# An antibody Fv against a Streptomycetaceae DUF4913 protein

## The starting interface

The target is a DUF4913 domain-containing protein from Streptomycetaceae, possibly just one domain of it.

Target sequence: MEEVLAVHRLLAQWAGFVAGVEDGYCWCAPEYHNDMACRDGLAEVWSALPAEPAAALRPVLDRWDARFRAATVPWPGHEEDVRWWRGRIPRLLEAEPGEPLSRGWPHGWDMMPFPRPDGVRVER

Starting design: VH: QVQLVQSEAEVKKPGSSVKVSCKASGGRFKNYDASWVRQAPGQGLEWMGGILAYVGITNYAQKFQGRVTITADKSTSTAYMELSSLRSEDTAVYYCARPKQKKIFFSRLRFPYWGQGTLVTVSS VL: DIQMTQSPSSLSASVGDRVTITCRASQSVNNNLNWYQQKPGKAPKLLIYAAGLLRSGVPSRFSGSGSGTDFTLTISSLQPEDFATYYCQQSYSSTTTFGQGTKVEIK

In silico complex, binder last:
């Protein structure tokens, strides 16, 4: 029972994060990495679910994972990780009007070790 | 440029109600989430509650439970706050404040966008 | 609700001074702590989010630090436009709360 409630909470957090990324992620890269902690938690606790709740919740997880993949592009040169979501960058970043970009990046993303990839758009 | 424009100042009698509006315009404004924050003369900021319009959920600070109702109208990009059973201590400037991203949970609320404020004066 | 207590309630300072404002939460808010500046007759302006991350367009003389329960806002060299009231806000819980404010006045 506690495992089911934990997974439901984490899945709702994942859904909220993914919806936000789809609309244009507006915070810095460190915050983006912090936001993904809910998906780390999902992966950790999923194996403790009883079979019936796991079967019921799997389609919901798969839908949100698919939406996240669609809203993101691969990290350039990313090594394969069990936590595949950690190797993804939002397709759409929001910036303030007139904000200068650094190697294509908006404020808070300029610490990235590469220029902004072609698949990542910045909206002002 | 996102702009939040609130309704005009009001003078109300004790025991009555007030409804303040907040209309969003400009920019790429798809987010109808809104919070209401008030500030009595010479006092600090006080979050009253908000609406997460994407999921249709409201939450209110305990102090205002039962007296405040927050709604949103997608067709007009307008949020509303209604406060009932007014008392003299409800005299304040009422601000609407909005997050940049769609929200599913009330945690991590941050307010980059604010209306100009609406003075509500409650006097006999 | 999580109570946020700012210190001091007010301070007087001269242009060029280093100013430090503190904010204490009644329980851990991790790094979910934001800072706002408000000038008289104006709406608040978001300066810093996630404890220490500057919003785009905010001058680099502003900095934030802390985690858990204890947070600081620092203005390294106070400018004339920085005389204002500053508020912290915890955004950890579903019922966000503000500190009572710190008024920074000209000496």
């Amino acid at each position: 029972m506690e495992e089911v409630l934990a997974v439901h909470r984490l899945l709702a957090q994942w859904a909220g994060f993914v919806a936000g990324v789809e609309d244009g992620y507006c915070w810095c890269a460190p915050e983006y990495h912090n936001d993904m902690a809910c998906r780390d938690g999902l992966a950790e606790v999923w194996s403790a679910l009883p079979a019936e709740p796991a079967a019921a919740l799997r389609p919901v997880l798969d839908r949100w994972d698919a939406r996240f993949r669609a809203a993101t592009v691969p990290w350039p040169g990313h090594e394969e990780d069990v936590r595949w979501w950690r190797g993804r960058i939002p397709r759409l970043l929001e910036a303030e009007p007139g904000e200068p970009l650094s190697r294509g990046w908006p404020h808070g993303w300029d610490m990235m070790p590469f220029p902004r990839p072609d698949g990542v758009r910045v909206e002002r | 440029q996102v702009q939040l424009v609130q309704s005009e100042a009001e003078v109300k009698k004790p025991g009555s109600s007030v409804k303040v509006s907040c209309k969003a315009s400009g920019g790429r404004f798809k987010n109808y989430d809104a919070s209401w924050v008030r500030q009595a003369p010479g006092q600090g900021l006080e979050w009253m509650g908000g609406i997460l319009a994407y999921v249709g959920i409201t939450n209110y600070a305990q102090k205002f439970q039962g007296r405040v109702t927050i709604t949103a109208d997608k067709s007009t990009s307008t949020a509303y706050m209604e406060l009932s059973s007014l008392r003299s201590e409800d005299t304040a400037v009422y601000y609407c404040a909005r997050p940049k991203q769609k929200k599913i949970f009330f945690s991590r609320l941050r307010f980059p966008y604010w209306g100009q404020g609406t003075l509500v004066t409650v006097s006999s | 609700d999580i109570q946020m207590t700012q210190s001091p309630s007010s301070l007087s300072a001269s242009v060029g001074d280093r100013v430090t404002i503190t904010c204490r939460a009644s329980q851990s808010v991790n790094n979910n702590l934001n800072w706002y500046q408000q000038k008289p007759g104006k709406a608040p302006k978001l300066l810093i989010y996630a404890a220490g991350l500057l919003r785009s367009g905010v001058p680099s003389r502003f900095s934030g630090s802390g985690s858990g329960t204890d947070f600081t806002l620092t203005i390294s060299s106070l400018q004339p436009e920085d005389f204002a009231t500053y508020y912290c806000q915890q955004s950890y819980s579903s019922t966000t709360t503000f500190g009572q404010g710190t008024k920074v006045e000209i000496k």

Numbering is sequential along each chain. Binder residues are marked heavy-chain or light-chain; all others are the target's. CDR-H3 lies along the helical surface from Ala12 to Asp23 and pairs arginines with Glu31 and Asp35. CDR-L2 and the adjoining framework cover Trp27 and Cys28 and reach the loop carrying Glu96 and His107. Every structure and effect here comes from computational prediction, not measurement.

## CDR-L2 and the heavy-chain loops

The first variant combines heavy-chain R28I, at a salt bridge to Glu123, with light-chain L53V and L54I, where the leucines touch Cys28 and, through the backbone, His107. Predicted binding worsens. No reliable pose emerges, though the lost charge pair may contribute.

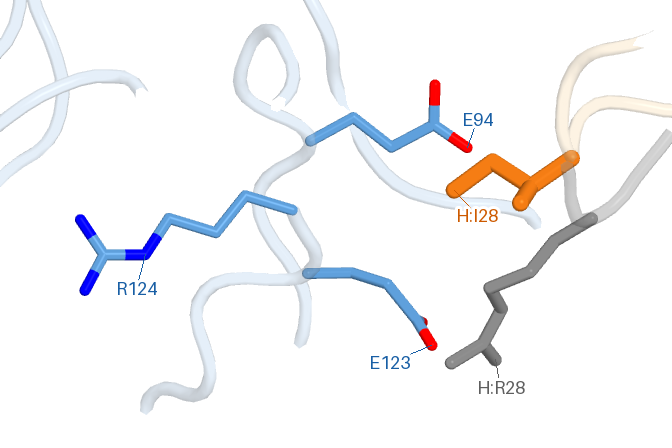
Heavy-chain R28I near Glu94, Glu123 and Arg124, with old side chains gray, new ones orange and target residues blue. Only one of the repeated predictions is pictured each time, with dashes for its possible hydrogen bonds; the text counts only contacts that most of the models share.

Heavy-chain Y54I and R108Y replace a glancing contact with Arg67 and salt bridges to Glu31 and Asp35. Light-chain Y49F alters a ring that rests on Trp27 and Cys28 and hydrogen-bonds to the latter's backbone. The set is a large predicted loss for binding. Its placement is uncertain, and removing a charge and a hydroxyl together may cost too much.

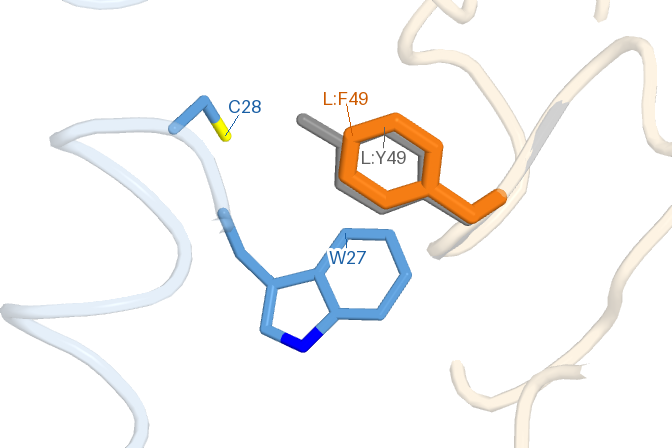
Light-chain Y49F beside Trp27 and Cys28, overlaid on the earlier pose.

Heavy-chain I104Y changes a residue lying on Gly16. Light-chain L54S sits at the backbone bond to His107, and S56Y replaces a serine that touches Glu96 and His107 and hydrogen-bonds to Glu99. With these in place, the binder plausibly binds better in the model, and this becomes the working design. The heavy-chain tyrosine adds Ala15, the His107 bond survives, and the light-chain tyrosine spreads over Glu96, Glu99, Pro100 and His107. Broader packing probably helps.

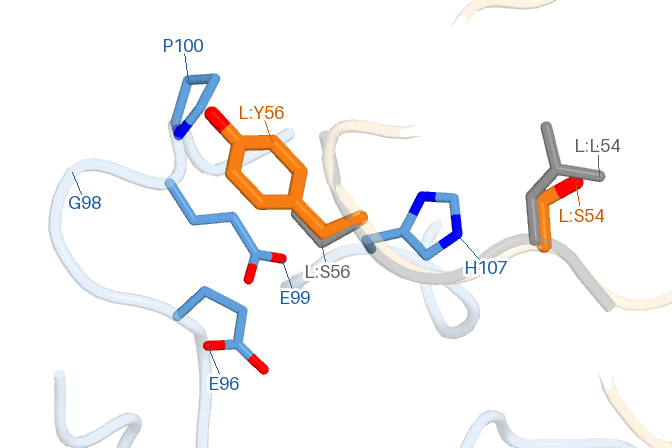
Light-chain S56Y and L54S beside Glu96, Glu99, Pro100 and His107.

## Around Cys26 and Trp27

Heavy-chain Gln101 hydrogen-bonds to Trp27 and the Gly20 and Gly24 backbones, while heavy-chain Lys102 pairs with Asp23. They take Q101E and K102F, and light-chain Y56S removes the ring from Pro100. Following these changes, the binder is predicted to bind much more weakly. No dependable pose forms; adding negative charge and removing positive charge likely suits this acidic surface poorly.

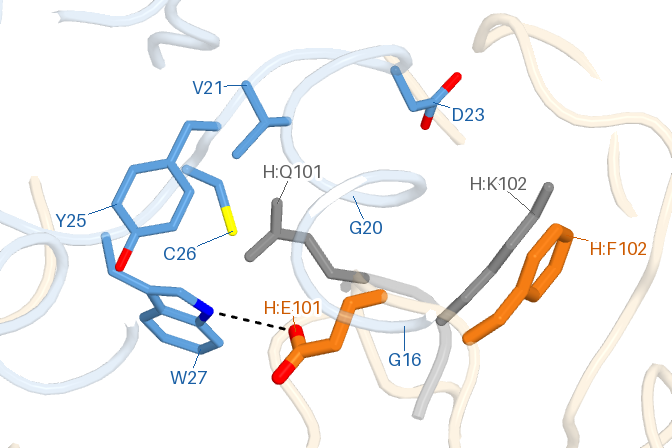
Heavy-chain Q101E and K102F near Gly20, Asp23, Cys26 and Trp27.

Heavy-chain Y104W enlarges the ring on Ala15 and Gly16, while light-chain Y49K and L53K put lysines against Trp27 and Cys28. Predicted binding worsens sharply. The model cannot settle on a pose, and charges may be unwelcome on this nonpolar patch.

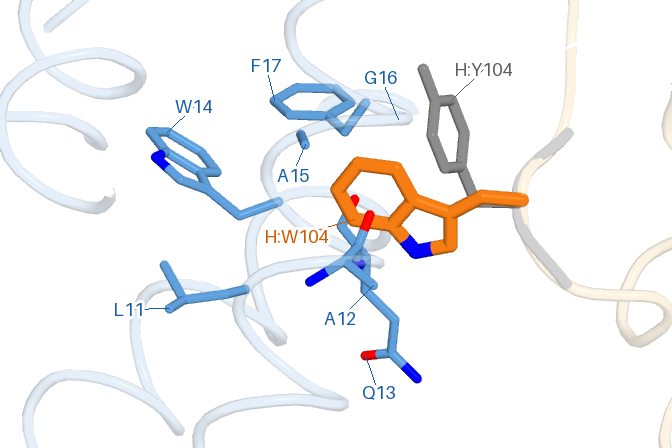
Heavy-chain Y104W near Ala12, Ala15 and Gly16, overlaid on the earlier pose.

Heavy-chain Q101M replaces the glutamine bonded to Gly20, Gly24 and Trp27, alongside light-chain L53F at Cys28 and Y56R on the Glu96 loop. This is a computed loss for binding. Methionine packs on Gly20, Tyr25 and Cys26 without hydrogen bonds, phenylalanine adds Pro30, and arginine pairs with Glu99 but leaves Pro100. The gains apparently fail to cover the losses.

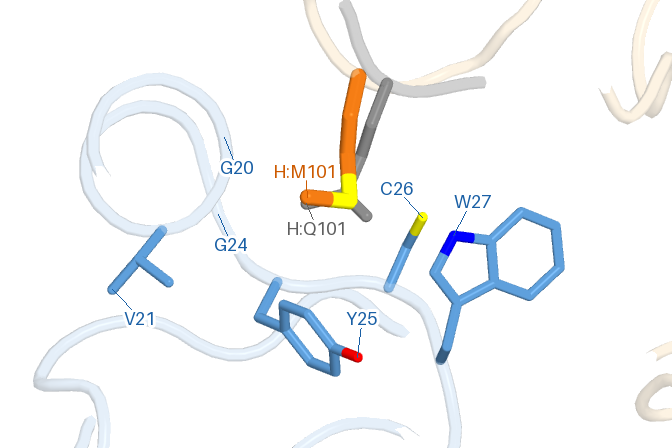
Heavy-chain Q101M among Gly20, Gly24, Tyr25, Cys26 and Trp27.

## The Glu96 loop and the acidic helix

Light-chain Y49N, S54I and Y56S alter the contacts with Trp27 and Cys28, the His107 backbone bond and the Pro100 packing, respectively. The binder plausibly binds far worse, by prediction. Its pose is unresolved, perhaps because both aromatic surfaces disappear together.

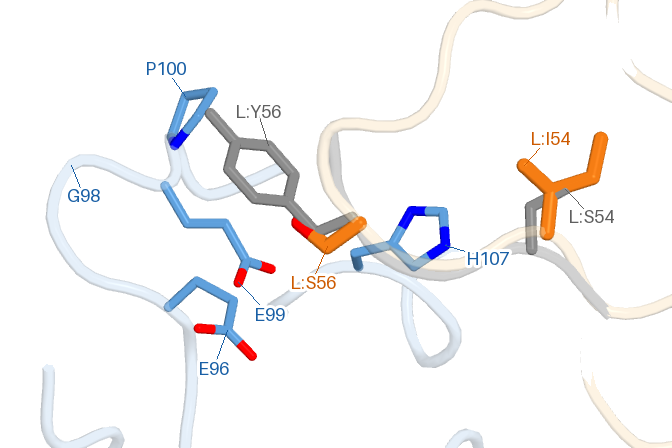
Light-chain Y56S and S54I near Glu99, Pro100 and His107, overlaid on the earlier pose.

Heavy-chain Y104L and R108N change the residues on Ala15 and Gly16 and on Glu31 and Asp35, with light-chain Y56S again at Pro100. Following these changes, the binder is expected to bind about as strongly as before, and the working design stays. Leucine adds Ala19, asparagine only grazes Asp35, and serine regains the Glu99 hydrogen bond. Heavy-chain Lys102 gains a backbone bond to Asp23. These gains may offset the lost salt bridges.

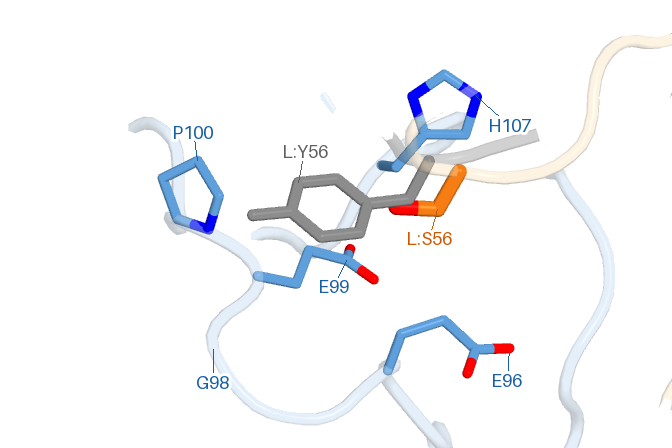
Light-chain Y56S beside Glu96, Glu99, Pro100 and His107.

Heavy-chain R108Y removes the charge facing Glu31 and Asp35, while light-chain L53D and Y56T replace packing on Cys28 and the Glu96 loop. Modelled binding worsens greatly. No credible pose results; the aspartate may be repelled by nearby Glu31.

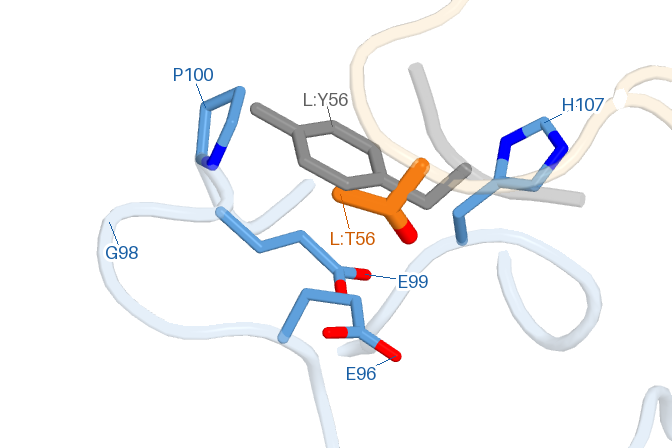
Light-chain Y56T near Glu96, Glu99, Pro100 and His107.

Heavy-chain K100H and R108H replace residues paired with Glu94 and Glu96 and with Glu31 and Asp35, and light-chain S54G sits at the His107 backbone bond. The combination is a large predicted loss for binding. The placement is unreliable, and histidine, being mostly neutral, probably cannot sustain those salt bridges.

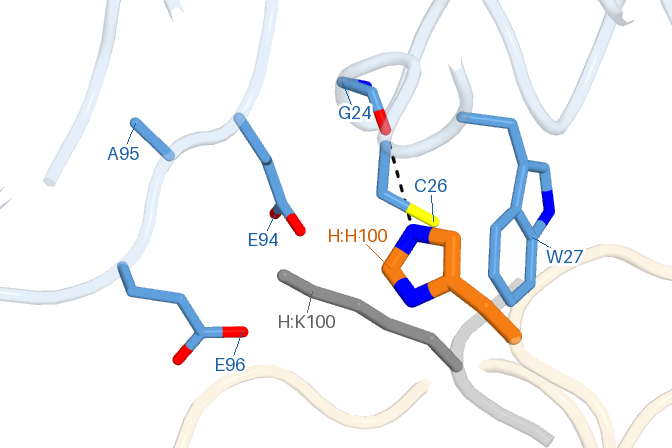
Heavy-chain K100H near Cys26, Glu94 and Glu96.

## The CDR-H3 tip and its flanks

Heavy-chain F105I changes the ring on Arg9, Ala12 and Gln13, S107E a serine without steady contact, and R110K the arginine on Trp27 and Glu31. With these, the model suggests that the binder binds far better, making this the working design. Isoleucine keeps Gln13, glutamate pairs with Arg9, and lysine preserves the arginine's contacts. Heavy-chain Tyr104 also reaches Trp64, while heavy-chain Lys100 stops packing on Glu94. The tip may seat better, though no change is isolated.

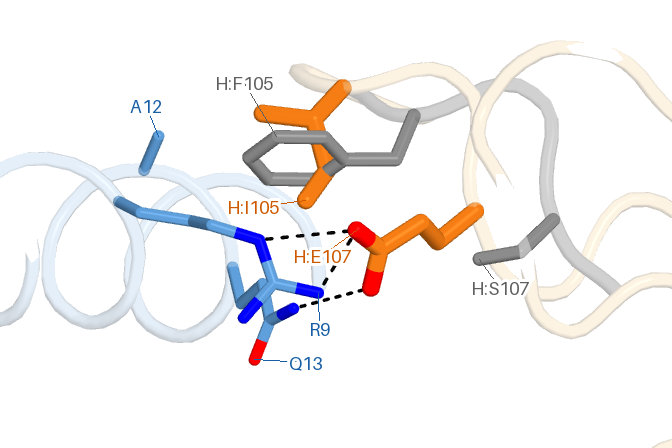
Heavy-chain F105I and S107E facing Arg9, Ala12 and Gln13.

Heavy-chain Y104F alters the ring on Ala15, Gly16, Ala19 and Trp64. Heavy-chain R108V and light-chain R55S remove salt bridges to Glu31 and Asp35 and to Glu96. Following these changes, computed binding is much weaker. No trustworthy pose remains, possibly because separate acidic patches lose partners at once.

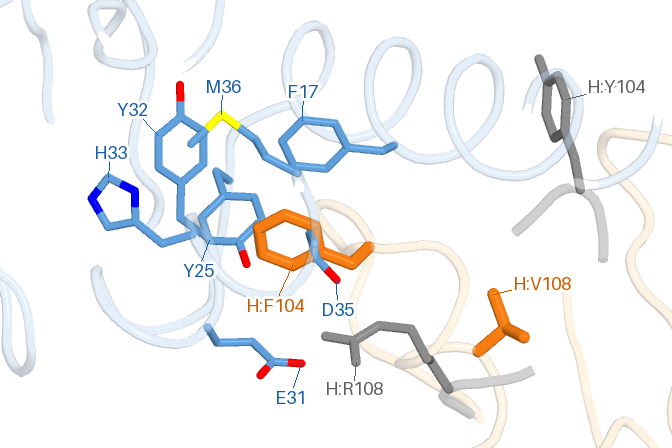
Heavy-chain Y104F and R108V with Phe17, Tyr25, Glu31 and Asp35, overlaid on the earlier pose.

## The rim from Asp23 to Glu96

Light-chain Y49F, R55I and Y56L alter the hydrogen bond to Cys28, the Glu96 salt bridge and the ring on Pro100. Predicted binding worsens. All those interactions disappear, although phenylalanine keeps its packing and isoleucine meets Trp27. Nonpolar contact seems a poor substitute here.

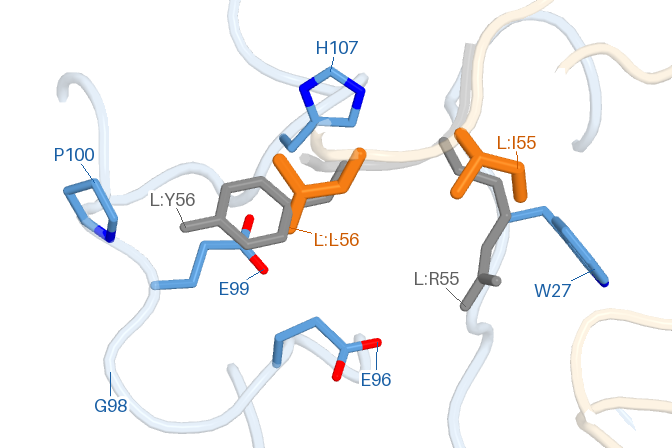
Light-chain Y56L and R55I near Trp27, Glu96, Pro100 and His107.

Heavy-chain K102S removes the partner of Asp23, joined by heavy-chain R108N at Glu31 and Asp35 and light-chain Y56S at Pro100. This is a large modelled loss for binding. The heavy-chain serine merely brushes Gly16, while asparagine and the light-chain serine hydrogen-bond to Glu31 and Glu99. The latter changes appeared in the neutral variant, so suspicion falls on K102S, although the background differs too.

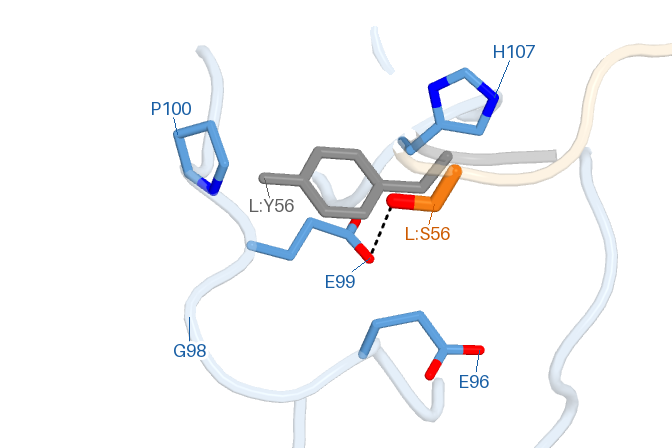
Light-chain Y56S next to Glu96, Glu99, Pro100 and His107.

Heavy-chain Q101S shortens a residue now packed on Gly20, Tyr25 and Cys26. Light-chain N31K and R55N replace a faint contact with Asn34 and the Glu96 salt bridge. The binder plausibly binds far worse in the prediction. The pose shifts, serine scarcely reaches Cys26, and neither light-chain replacement holds a contact, suggesting that anchoring is lost.

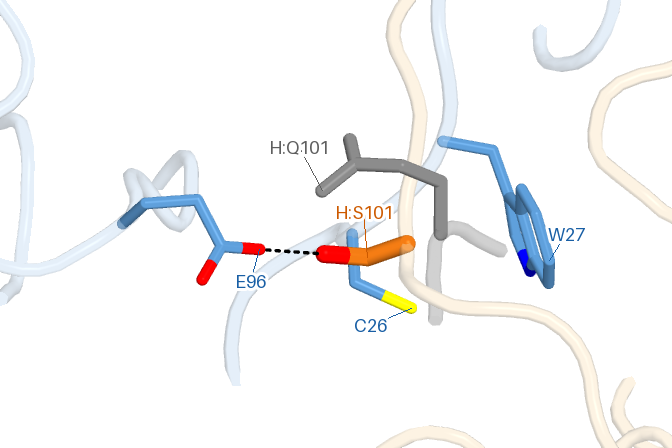
Heavy-chain Q101S near Cys26, Trp27 and Glu96, with the old binder overlaid on the new pose.

## The helical face and Glu31

Heavy-chain I105Y sits at Gln13, heavy-chain K110I at Trp27 and the Glu31 salt bridge, and light-chain L53M at Cys28, Pro30 and Glu31. Following these changes, the binder is predicted to bind much more weakly. The latter two positions both lose Glu31. Tyrosine keeps Gln13, but its neighbours release Arg9, Ala15 and Trp64, so its bulk may unseat the tip.

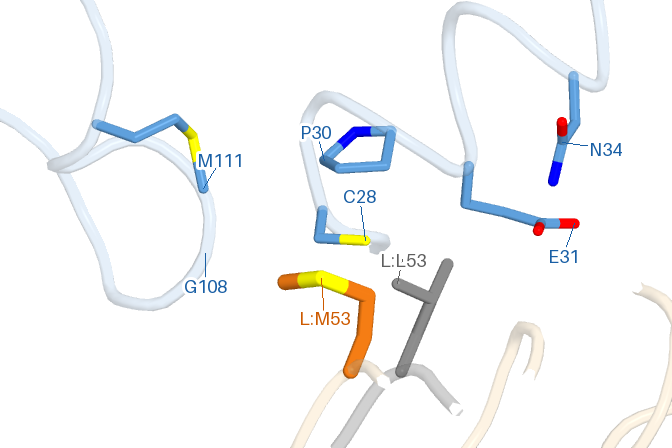
Light-chain L53M beside Cys28, Pro30 and Glu31.

Heavy-chain Q101H changes the residue on Gly20, Tyr25 and Cys26, Y104F the ring on Ala15, Gly16, Ala19 and Trp64, and E107L the partner of Arg9. Predicted binding improves, and the changes are kept. Histidine retains the packing and hydrogen-bonds to the Cys26 backbone, phenylalanine trades Ala19 for Ala12, and leucine lies on Gln13. A closer fit may outweigh the lost salt bridge.

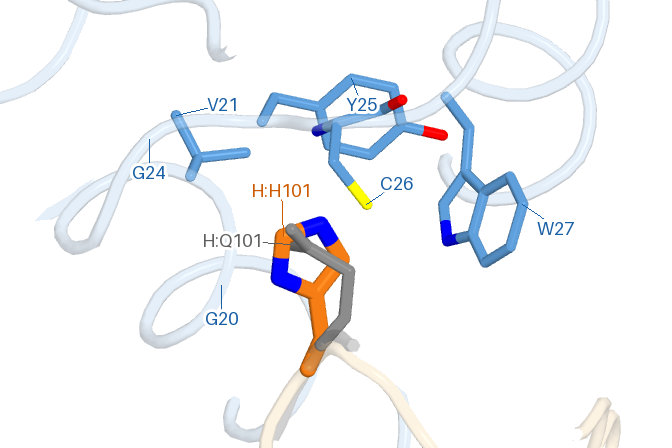
Heavy-chain Q101H among Gly20, Tyr25, Cys26 and Trp27.

## The whole interface

This last variant is the best overall, with a confidently modelled interface and far better predicted binding than the start. It carries heavy-chain Q101H, I104F, F105I, S107L and R110K, and light-chain L54S and S56Y.

Final design: VH: QVQLVQSEAEVKKPGSSVKVSCKASGGRFKNYDASWVRQAPGQGLEWMGGILAYVGITNYAQKFQGRVTITADKSTSTAYMELSSLRSEDTAVYYCARPKHKKFIFLRLKFPYWGQGTLVTVSS VL: DIQMTQSPSSLSASVGDRVTITCRASQSVNNNLNWYQQKPGKAPKLLIYAAGLSRYGVPSRFSGSGSGTDFTLTISSLQPEDFATYYCQQSYSSTTTFGQGTKVEIK

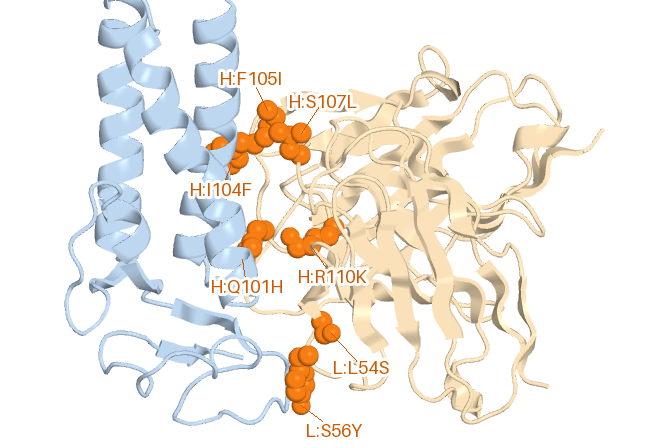
The final complex, with the target pale blue, the binder pale orange and side chains differing from the start as orange spheres.

Because changes came in groups, individual preferences are inferences. The predictions favor positive charges facing the target's acids: heavy-chain Arg28, Lys100 and light-chain Arg55 around Glu94, Glu96 and Glu123, heavy-chain Lys102 at Asp23, and heavy-chain Arg108 and Lys110 around Glu31 and Asp35. Heavy-chain Arg108 proved replaceable in one combination.

On the helical face, they favor phenylalanine or tyrosine at heavy-chain 104, with leucine tolerated, and isoleucine and leucine at heavy-chain 105 and 107. Heavy-chain 101 suits a side chain that can both pack and hydrogen-bond, such as histidine. Light-chain Tyr49 and Leu53 cover Trp27 and Cys28, while light-chain Ser54 and Tyr56 hold the His107 loop.

The predictions discourage removing several salt bridges together, putting acids at heavy-chain 101 or light-chain 53, and replacing light-chain Tyr49.